# A nanobody against 4-oxalocrotonate tautomerase

The nanobody covered a largely polar surface of 4-oxalocrotonate tautomerase from Marinomonas mediterranea, made up of loops and adjoining stretches of helix. All structures and binding outcomes here were predicted by computer, and none was measured.

Target sequence: MPLVRIYVDQTRSDAETASLSNTLQECLVSDFNVPRDDQFHIIHKLDRTQRTINTSYAMPKGKQRSNDWILIEITGGKPRLKEMKARFYKVAATKISVALNIDPADIMFVLSHNHIEDWSFSHGDIATLPKEA

Starting nanobody: QVQLQESGGGLVQPGGSLRLSCAASGFTSSLLNPRWYRQAPGEEREFVAFINRDSDFINYADSVKGRFTISRDNGKNTLYLQMNSLKPEDTAVYFCVAIGPRSPDSWGQGTQVTVSS

Predicted complex (target, then binder):
């Protein structure tokens, strides 16, 4: 269900963004119970004039953002428990930091959700949830 | 602007050690998320090692894990790479990079490391 927008610095290679996308999908599968083939990720490589970021706002003491800053926006079709979200943010930030060799301080998430009926995957059909066994 | 100068390269036998240094000058607070890259002739630049500002997140390329150690001295505004158990395939020009929040990233001119008998 999630639509993901990933905003990275213009200097990121296609191999790096592919690694990021696949790493994020693994986390969505394991921590958000997303089906493995439910991968809809849009990569935006931003020129530095296309963004303005504060280096210290809402950061742990002594931490700063840099030009490595990554924004990950996720729109889901349902609300998730706070505990699931907290675990997902920690795990995903760590794994992405290893995959891209960046400070976890540079990884920002914004999660929002709507309802399954707000989705149409194709043909103008309203989305429905898969039936569980 | 941050200016970066690498040093400590040279010729060394296989199994030997070298310690590279990267001194930053100018805008001294800008050793944010510094890293080492290397480039052999005819090859693309290759990631070697990363250390964040507080030294609490460190990562290495698989090819150098266990042999190379990245460190920093914030008082001297200097980044280090200790290279042990050097192999001929480590032969390259080694660059340090400083990533800034607003300015273009800063690259050093590089220092040559040659590993041969």
């Amino acid at each position: 269900m999630p639509l993901v927008r990933i905003y990275v610095d213009q200097t990121r290679s296609d191999a790096e963004t592919a690694s990021l996308s696949n790493t994020l999908q693994e986390c969505l599968v394991s921590d958000f119970n997303v089906p493995r083939d439910d991968q809809f990720h849009i990569i935006h490589k931003l020129d530095r004039t296309q963004r303005t970021i504060n280096t210290s706002y809402a950061m742990p003491k002594g931490k700063q953002r840099s030009n490595d800053w990554i924004l990950i926006e996720i729109t889901g079709g349902k609300p998730r428990l706070k505990e699931m979200k907290a675990r997902f943010y920690k795990v995903a930030a760590t794994k992405i930091s290893v995959a891209l060799n960046i400070d976890p301080a540079d990884i920002m998430f914004v999660l929002s959700h709507n309802h399954i009926e707000d989705w149409s995957f194709s043909h103008g059909d309203i989305a429905t949830l898969p039936k569980e066994a | 602007q941050v200016q970066l100068q690498e040093s400590g390269g040279g010729l060394v036998q296989p199994g030997g050690s070298l310690r590279l240094s990267c001194a930053a000058s100018g805008f001294t607070s800008s050793l944010l998320n510094p890293r080492w890259y290397r480039q052999a002739p005819g090859e693309e630049r290759e990631f070697v090692a990363f250390i964040n500002r507080d030294s609490d997140f460190i990562n290495y390329a698989d090819s150098v894990k266990g042999r190379f150690t990245i460190s920093r001295d914030n008082g001297k505004n200097t980044l280090y790479l200790q290279m042990n158990s050097l192999k001929p395939e480590d032969t390259a020009v080694y660059f340090c990079v400083a990533i800034g929040p607003r300015s273009p990233d800063s690259w050093g001119q590089g220092t040559q490391v040659t590993v041969s008998s």

Numbering runs sequentially along each chain, without an antibody scheme. At the start, the binder's CDR2 lay against target Lys63, Gln64 and the stretch from Ser97 to Pro104. CDR1 reached target Ser66, Asp68 and Asn101, while CDR3 gathered around target Asn67. Each design was made from, and compared with, the best so far, called the working design. Edits were carried forward only where stated.

## CDR3 and the end of CDR1

The p.Ser103Thr design was predicted to bind about as well as the starting nanobody. This CDR3 position hydrogen-bonded to target Asn67 through its backbone, which threonine offered just as serine had.

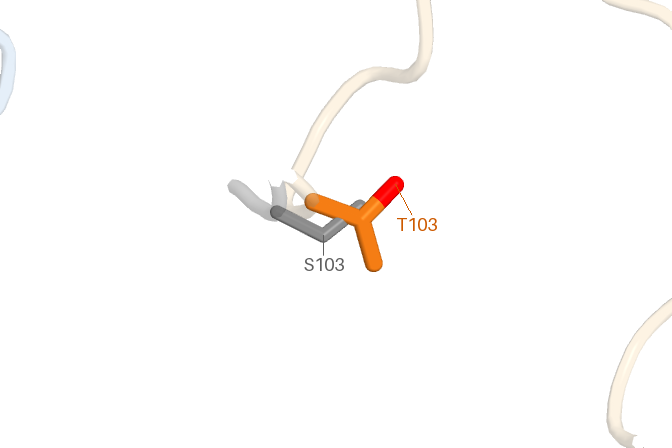
Close-up of p.Ser103Thr, with the old side chain gray and the new one orange; target residues, blue in these views, are too distant to appear here. These views use one predicted model apiece and draw its polar contacts as dashes; a bond that most other predictions lack is treated as absent in the text.

When p.Arg35Met + p.Asn59Arg was modeled, the complex was greatly destabilized. In CDR1, Arg35 had formed a salt bridge with target Asp68 and a hydrogen bond to the backbone of target Asn101. In CDR2, Asn59 had hydrogen-bonded to the target's Asn101 and Val98 backbone. The variant could not be placed reliably, so loss of these bonds was only a plausible cause, and neither edit could be blamed alone.

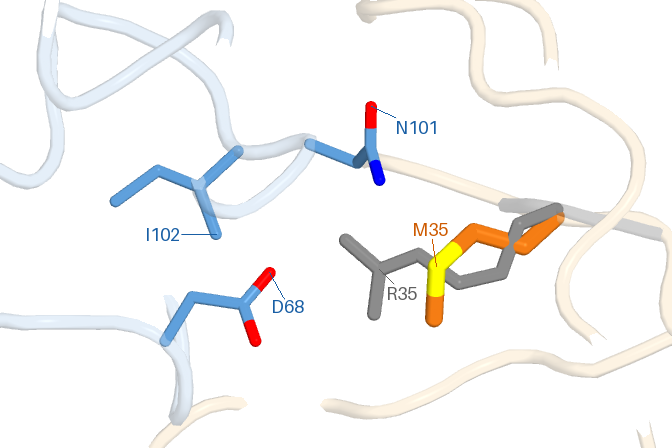
The p.Arg35Met edit, laid onto the earlier design's pose, with target Asp68, Asn101 and Ile102.

Once p.Pro101Thr was made, the predicted interaction was strengthened, and the edit was kept. Threonine rested against target Thr55 as proline had, while binder Leu32 gained contact with target Gln64 and Ser66, and binder Ile99 with target Asp68. Removing the rigid proline ring from CDR3 may have let the loops settle closer.

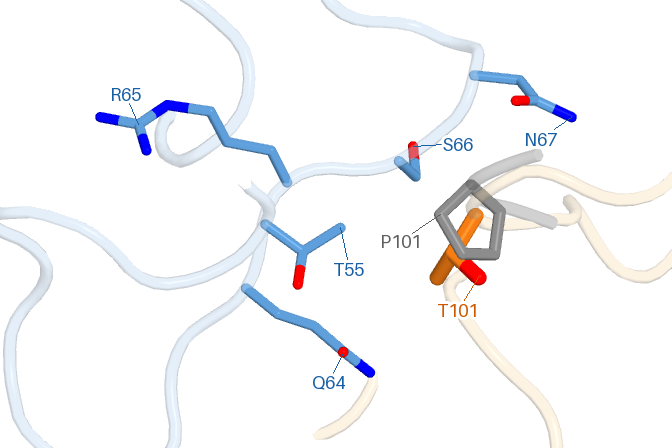
The p.Pro101Thr edit with target Thr55 and Gln64 through Asn67.

The p.Arg35Asn + p.Arg102Leu design was expected to bind less avidly than the working design. The shorter Asn35 made no lasting target contact, forfeiting the salt bridge and hydrogen bond. In CDR3, position 102 traded a hydrogen bond to the backbone of target Ile53 for packing against target Thr55. Binder Leu32 also left target Gln64. Either edit could have contributed.

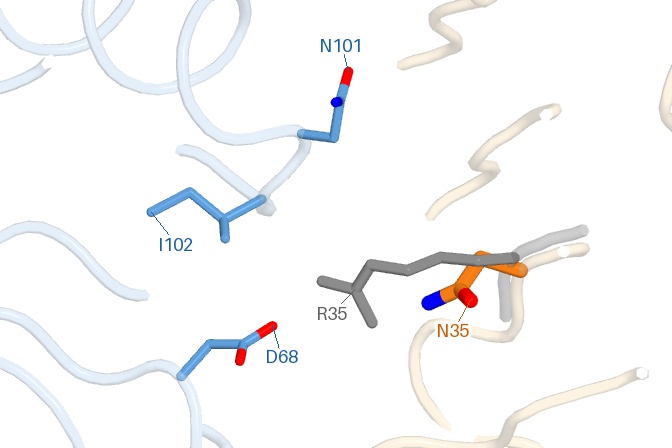
The p.Arg35Asn edit with target Asp68, Asn101 and Ile102.

## CDR1 and CDR2 along the target's Lys63 loop

Modeling p.Asp54Tyr destabilized the complex. In CDR2, Asp54 had formed a salt bridge with target Lys63. Tyrosine instead lay against target Gly62 and Lys63 and hydrogen-bonded to that glycine's backbone, while binder Leu32 lost touch with target Gln64. The new contacts apparently could not replace a negative charge beside the lysine.

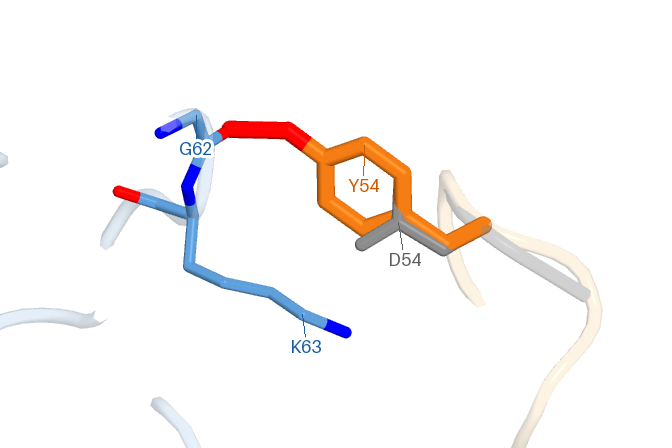
The p.Asp54Tyr edit with target Gly62 and Lys63.

With p.Leu32Asn + p.Ser103Gly in place, the computed interaction grew stronger, and both edits were carried forward. In CDR1, Leu32 had leaned on target Gln64 and Ser66, whereas asparagine only grazed the serine. Binder Gly103 kept the backbone bond to target Asn67, and binder Thr101 gained contact with target Ser66. A more polar CDR1 or a more flexible CDR3 might have helped, but their effects were not separated.

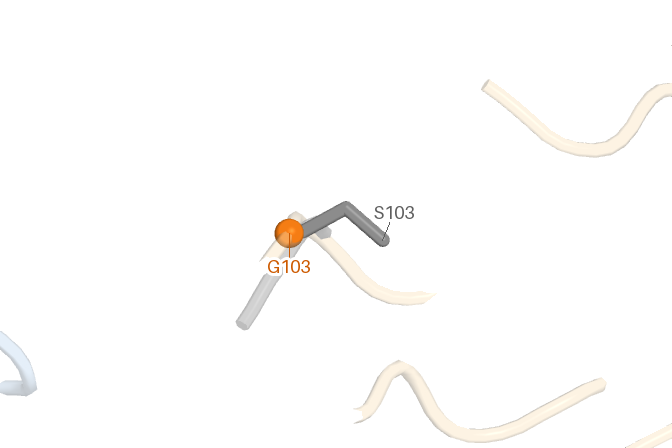
The p.Ser103Gly edit, with no target residue near enough to draw.

The p.Pro34Met variant was predicted to bind more avidly and became the working design. Neither residue at this CDR1 position touched the target steadily. Binder Phe57 gained packing against target Ile102, but binder Arg53 lost its hydrogen bond to target Gln64, and binder Asp54 and Ile99 lost packing against target Lys63 and Asp68, respectively. These contacts did not explain the gain, which may have come from altered loop shape.

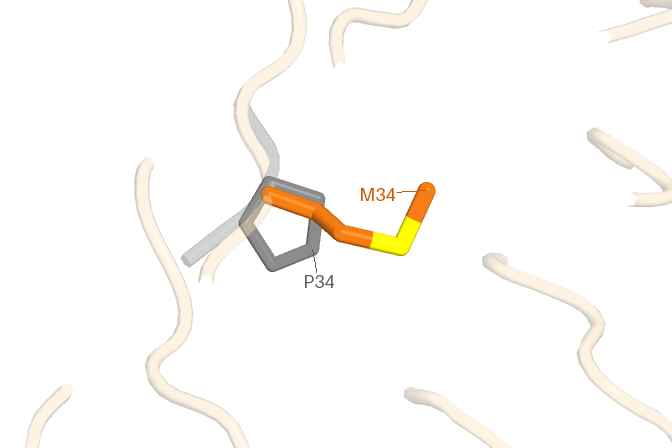
The p.Pro34Met edit, with no target residue within drawing range.

When p.Arg53Ser was modeled, the complex was essentially unaffected. By then, Arg53 in CDR2 only brushed target Gly62 and Gln64, and serine still brushed the glycine, so there was probably little to lose.

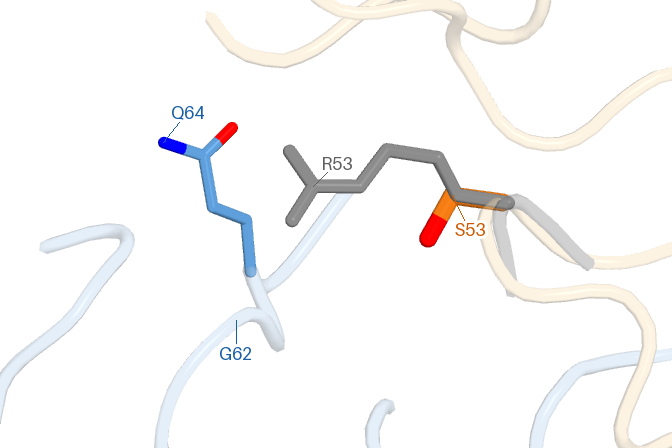
The p.Arg53Ser edit with target Gly62 and Gln64.

## Around target Asn67 and Asp68

After p.Gly103Ala, the predicted interaction was preserved. The binder's backbone bond to target Asn67 survived the added methyl group, and binder Thr101 slipped off target Ser66 at no evident cost.

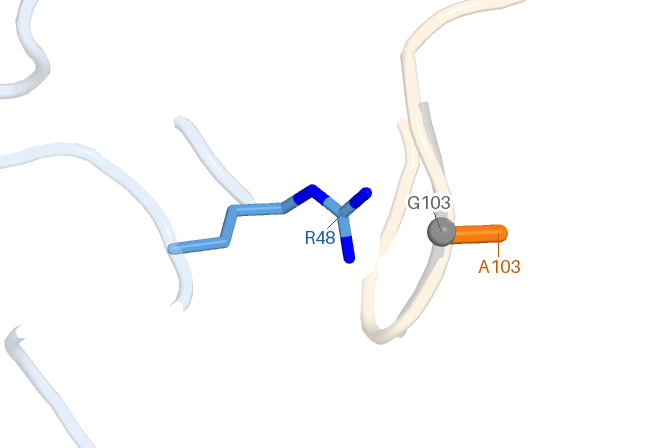
The p.Gly103Ala edit with target Arg48.

The p.Arg35Ser design was expected to bind less avidly than the working design. Serine reached neither target Asp68 nor the backbone of target Asn101. The edit also removed a positive charge from beside target Arg12, but arginine's bonds seemed to outweigh any repulsion there.

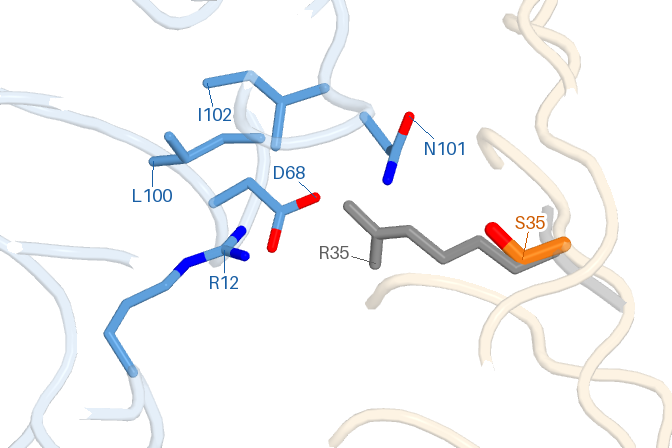
The p.Arg35Ser edit with target Arg12, Asp68 and Leu100 through Ile102.

Modeling p.Arg102Asn + p.Gly103Ser left the complex about as stable as before. Binder position 102 only skimmed the target with either side chain, and Ser103 retained the backbone bond to target Asn67. Binder Thr101 shifted from target Ser66 to Thr55, apparently an even trade.

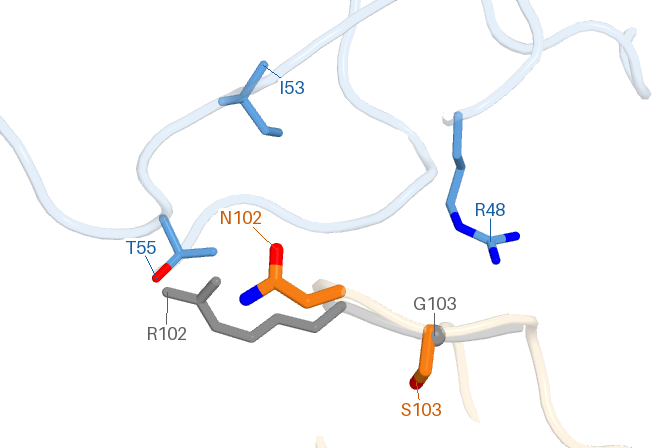
The p.Arg102Asn + p.Gly103Ser edits with target Arg48, Ile53 and Thr55.

Once p.Thr101Val was made, the computed interaction held steady. Threonine had rested on target Ser66, and the similarly shaped valine rested on target Thr55, suggesting that the hydroxyl was dispensable.

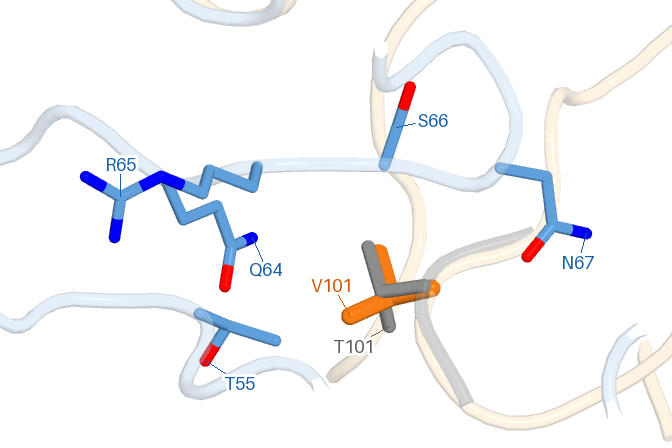
The p.Thr101Val edit with target Thr55 and Gln64 through Asn67.

The p.Arg53His design was predicted to bind about as well as the working design. Histidine gave up arginine's glancing contact with target Gly62 and Gln64, again suggesting that this CDR2 side chain contributed little.

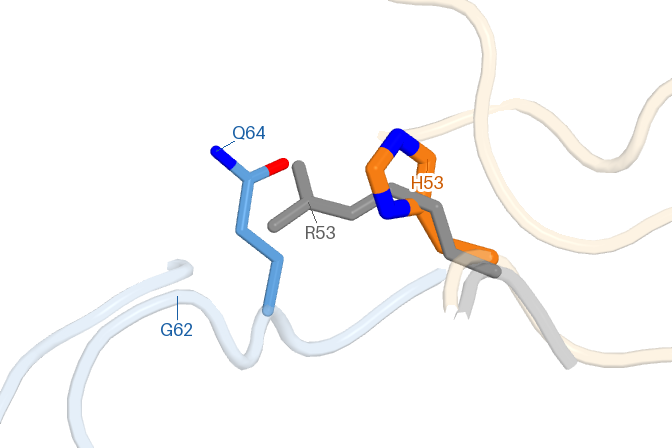
The p.Arg53His edit with target Gly62 and Gln64.

When p.Asn32Leu + p.Gly103Thr was modeled, stability hardly changed. Binder Asn32 had lightly touched target Gln64 through Ser66, while leucine found no steady partner. Binder Thr103 kept the backbone bond to target Asn67, and binder Arg53 settled against target Gln64. This left the source of the earlier gain at binder positions 32 and 103 unclear.

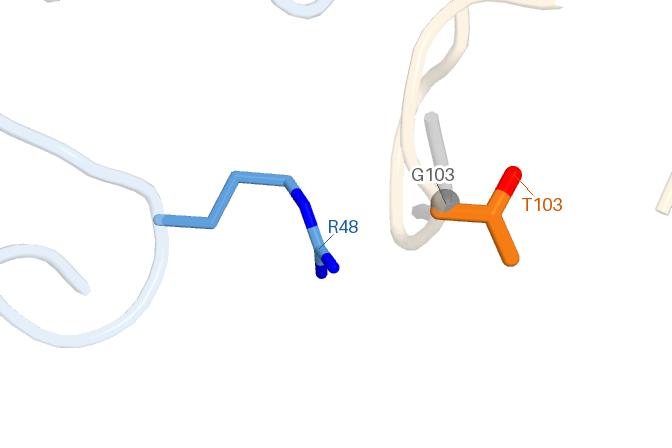
The p.Gly103Thr edit with target Arg48.

With p.Gly100Leu, the predicted interaction was maintained. This CDR3 residue also held target Asn67 through backbone hydrogen bonds, which leucine retained. Binder Asn32 gained packing against target Ser66, and binder Asn33 gained hydrogen bonds to target Ser66 and Asp68. These perhaps offset the loss of binder Thr101's contact with target Ser66 and binder Asp105's bond to target Asn67.

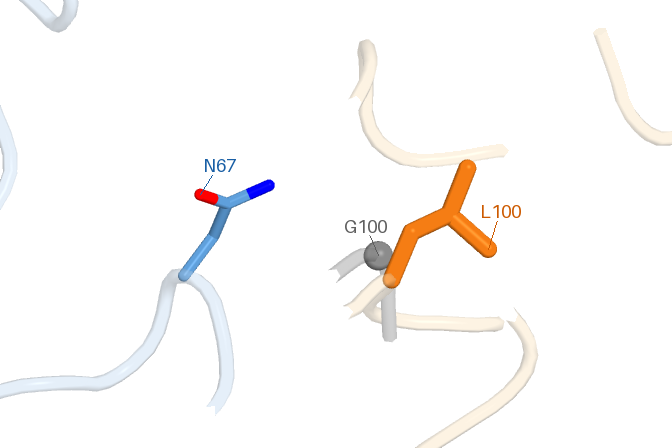
The p.Gly100Leu edit with target Asn67.

## The face around target Asn101

The p.Arg35His design was expected to bind less avidly than the working design. Histidine lay against target Asn101 but reproduced neither arginine's hydrogen bond there nor its salt bridge to target Asp68, probably because it is shorter and mostly uncharged. New packing of binder Ile99 against that aspartate did not compensate.

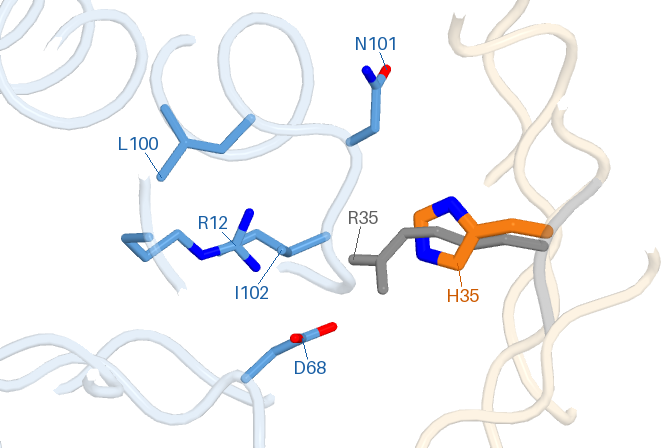
The p.Arg35His edit with target Arg12, Asp68 and Leu100 through Ile102.

Modeling p.Asn33Thr + p.Phe50Met left the complex about equally stable. Binder position 33 made only faint contacts before and after. In CDR2, Met50 covered target Asn101 and Ile102 as phenylalanine had, but missed target Asp103. Binder Asn32, Arg53 and Ile99 picked up contacts with target Ser66, Gln64 and Asp68, respectively, possibly balancing that loss.

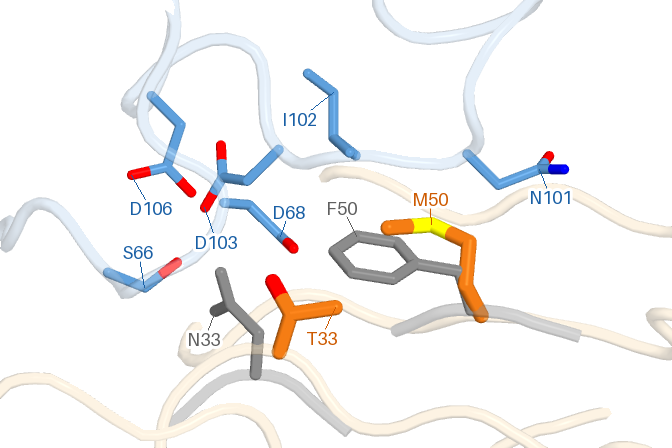
The p.Asn33Thr + p.Phe50Met edits with target Ser66, Asp68, Asn101 through Asp103, and Asp106.

## The whole interface

The best design carried p.Leu32Asn + p.Pro34Met + p.Pro101Thr + p.Ser103Gly. It was predicted to bind far better than the starting nanobody, with a confidently modeled interface.

Final sequence: QVQLQESGGGLVQPGGSLRLSCAASGFTSSLNNMRWYRQAPGEEREFVAFINRDSDFINYADSVKGRFTISRDNGKNTLYLQMNSLKPEDTAVYFCVAIGTRGPDSWGQGTQVTVSS

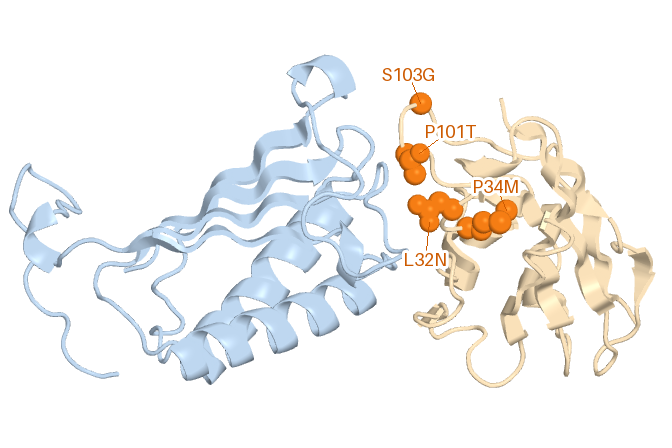
The final complex, with the target pale blue, the binder pale orange and side chains that differ from the start as orange spheres.

The predictions favored matched charges: a long, positive arginine at binder position 35 for target Asp68, and a negative aspartate at binder position 54, alongside Asp56, for target Lys63. Binder Phe47, Phe50 and Phe57 supplied hydrophobic packing across target Ser97 to Pro104, supported by hydrogen bonds from binder Asn52 and Asn59, although none of these five was edited alone.

CDR3 held target Asn67 largely through its backbone, and binder positions 100 and 103 tolerated other side chains, as did the peripheral position 53. The models preferred methionine to proline at binder position 34, and threonine to proline at 101, where valine served about as well. The edits they disfavored were those that gave up the salt bridges of binder Arg35 or Asp54, even when new packing came in exchange.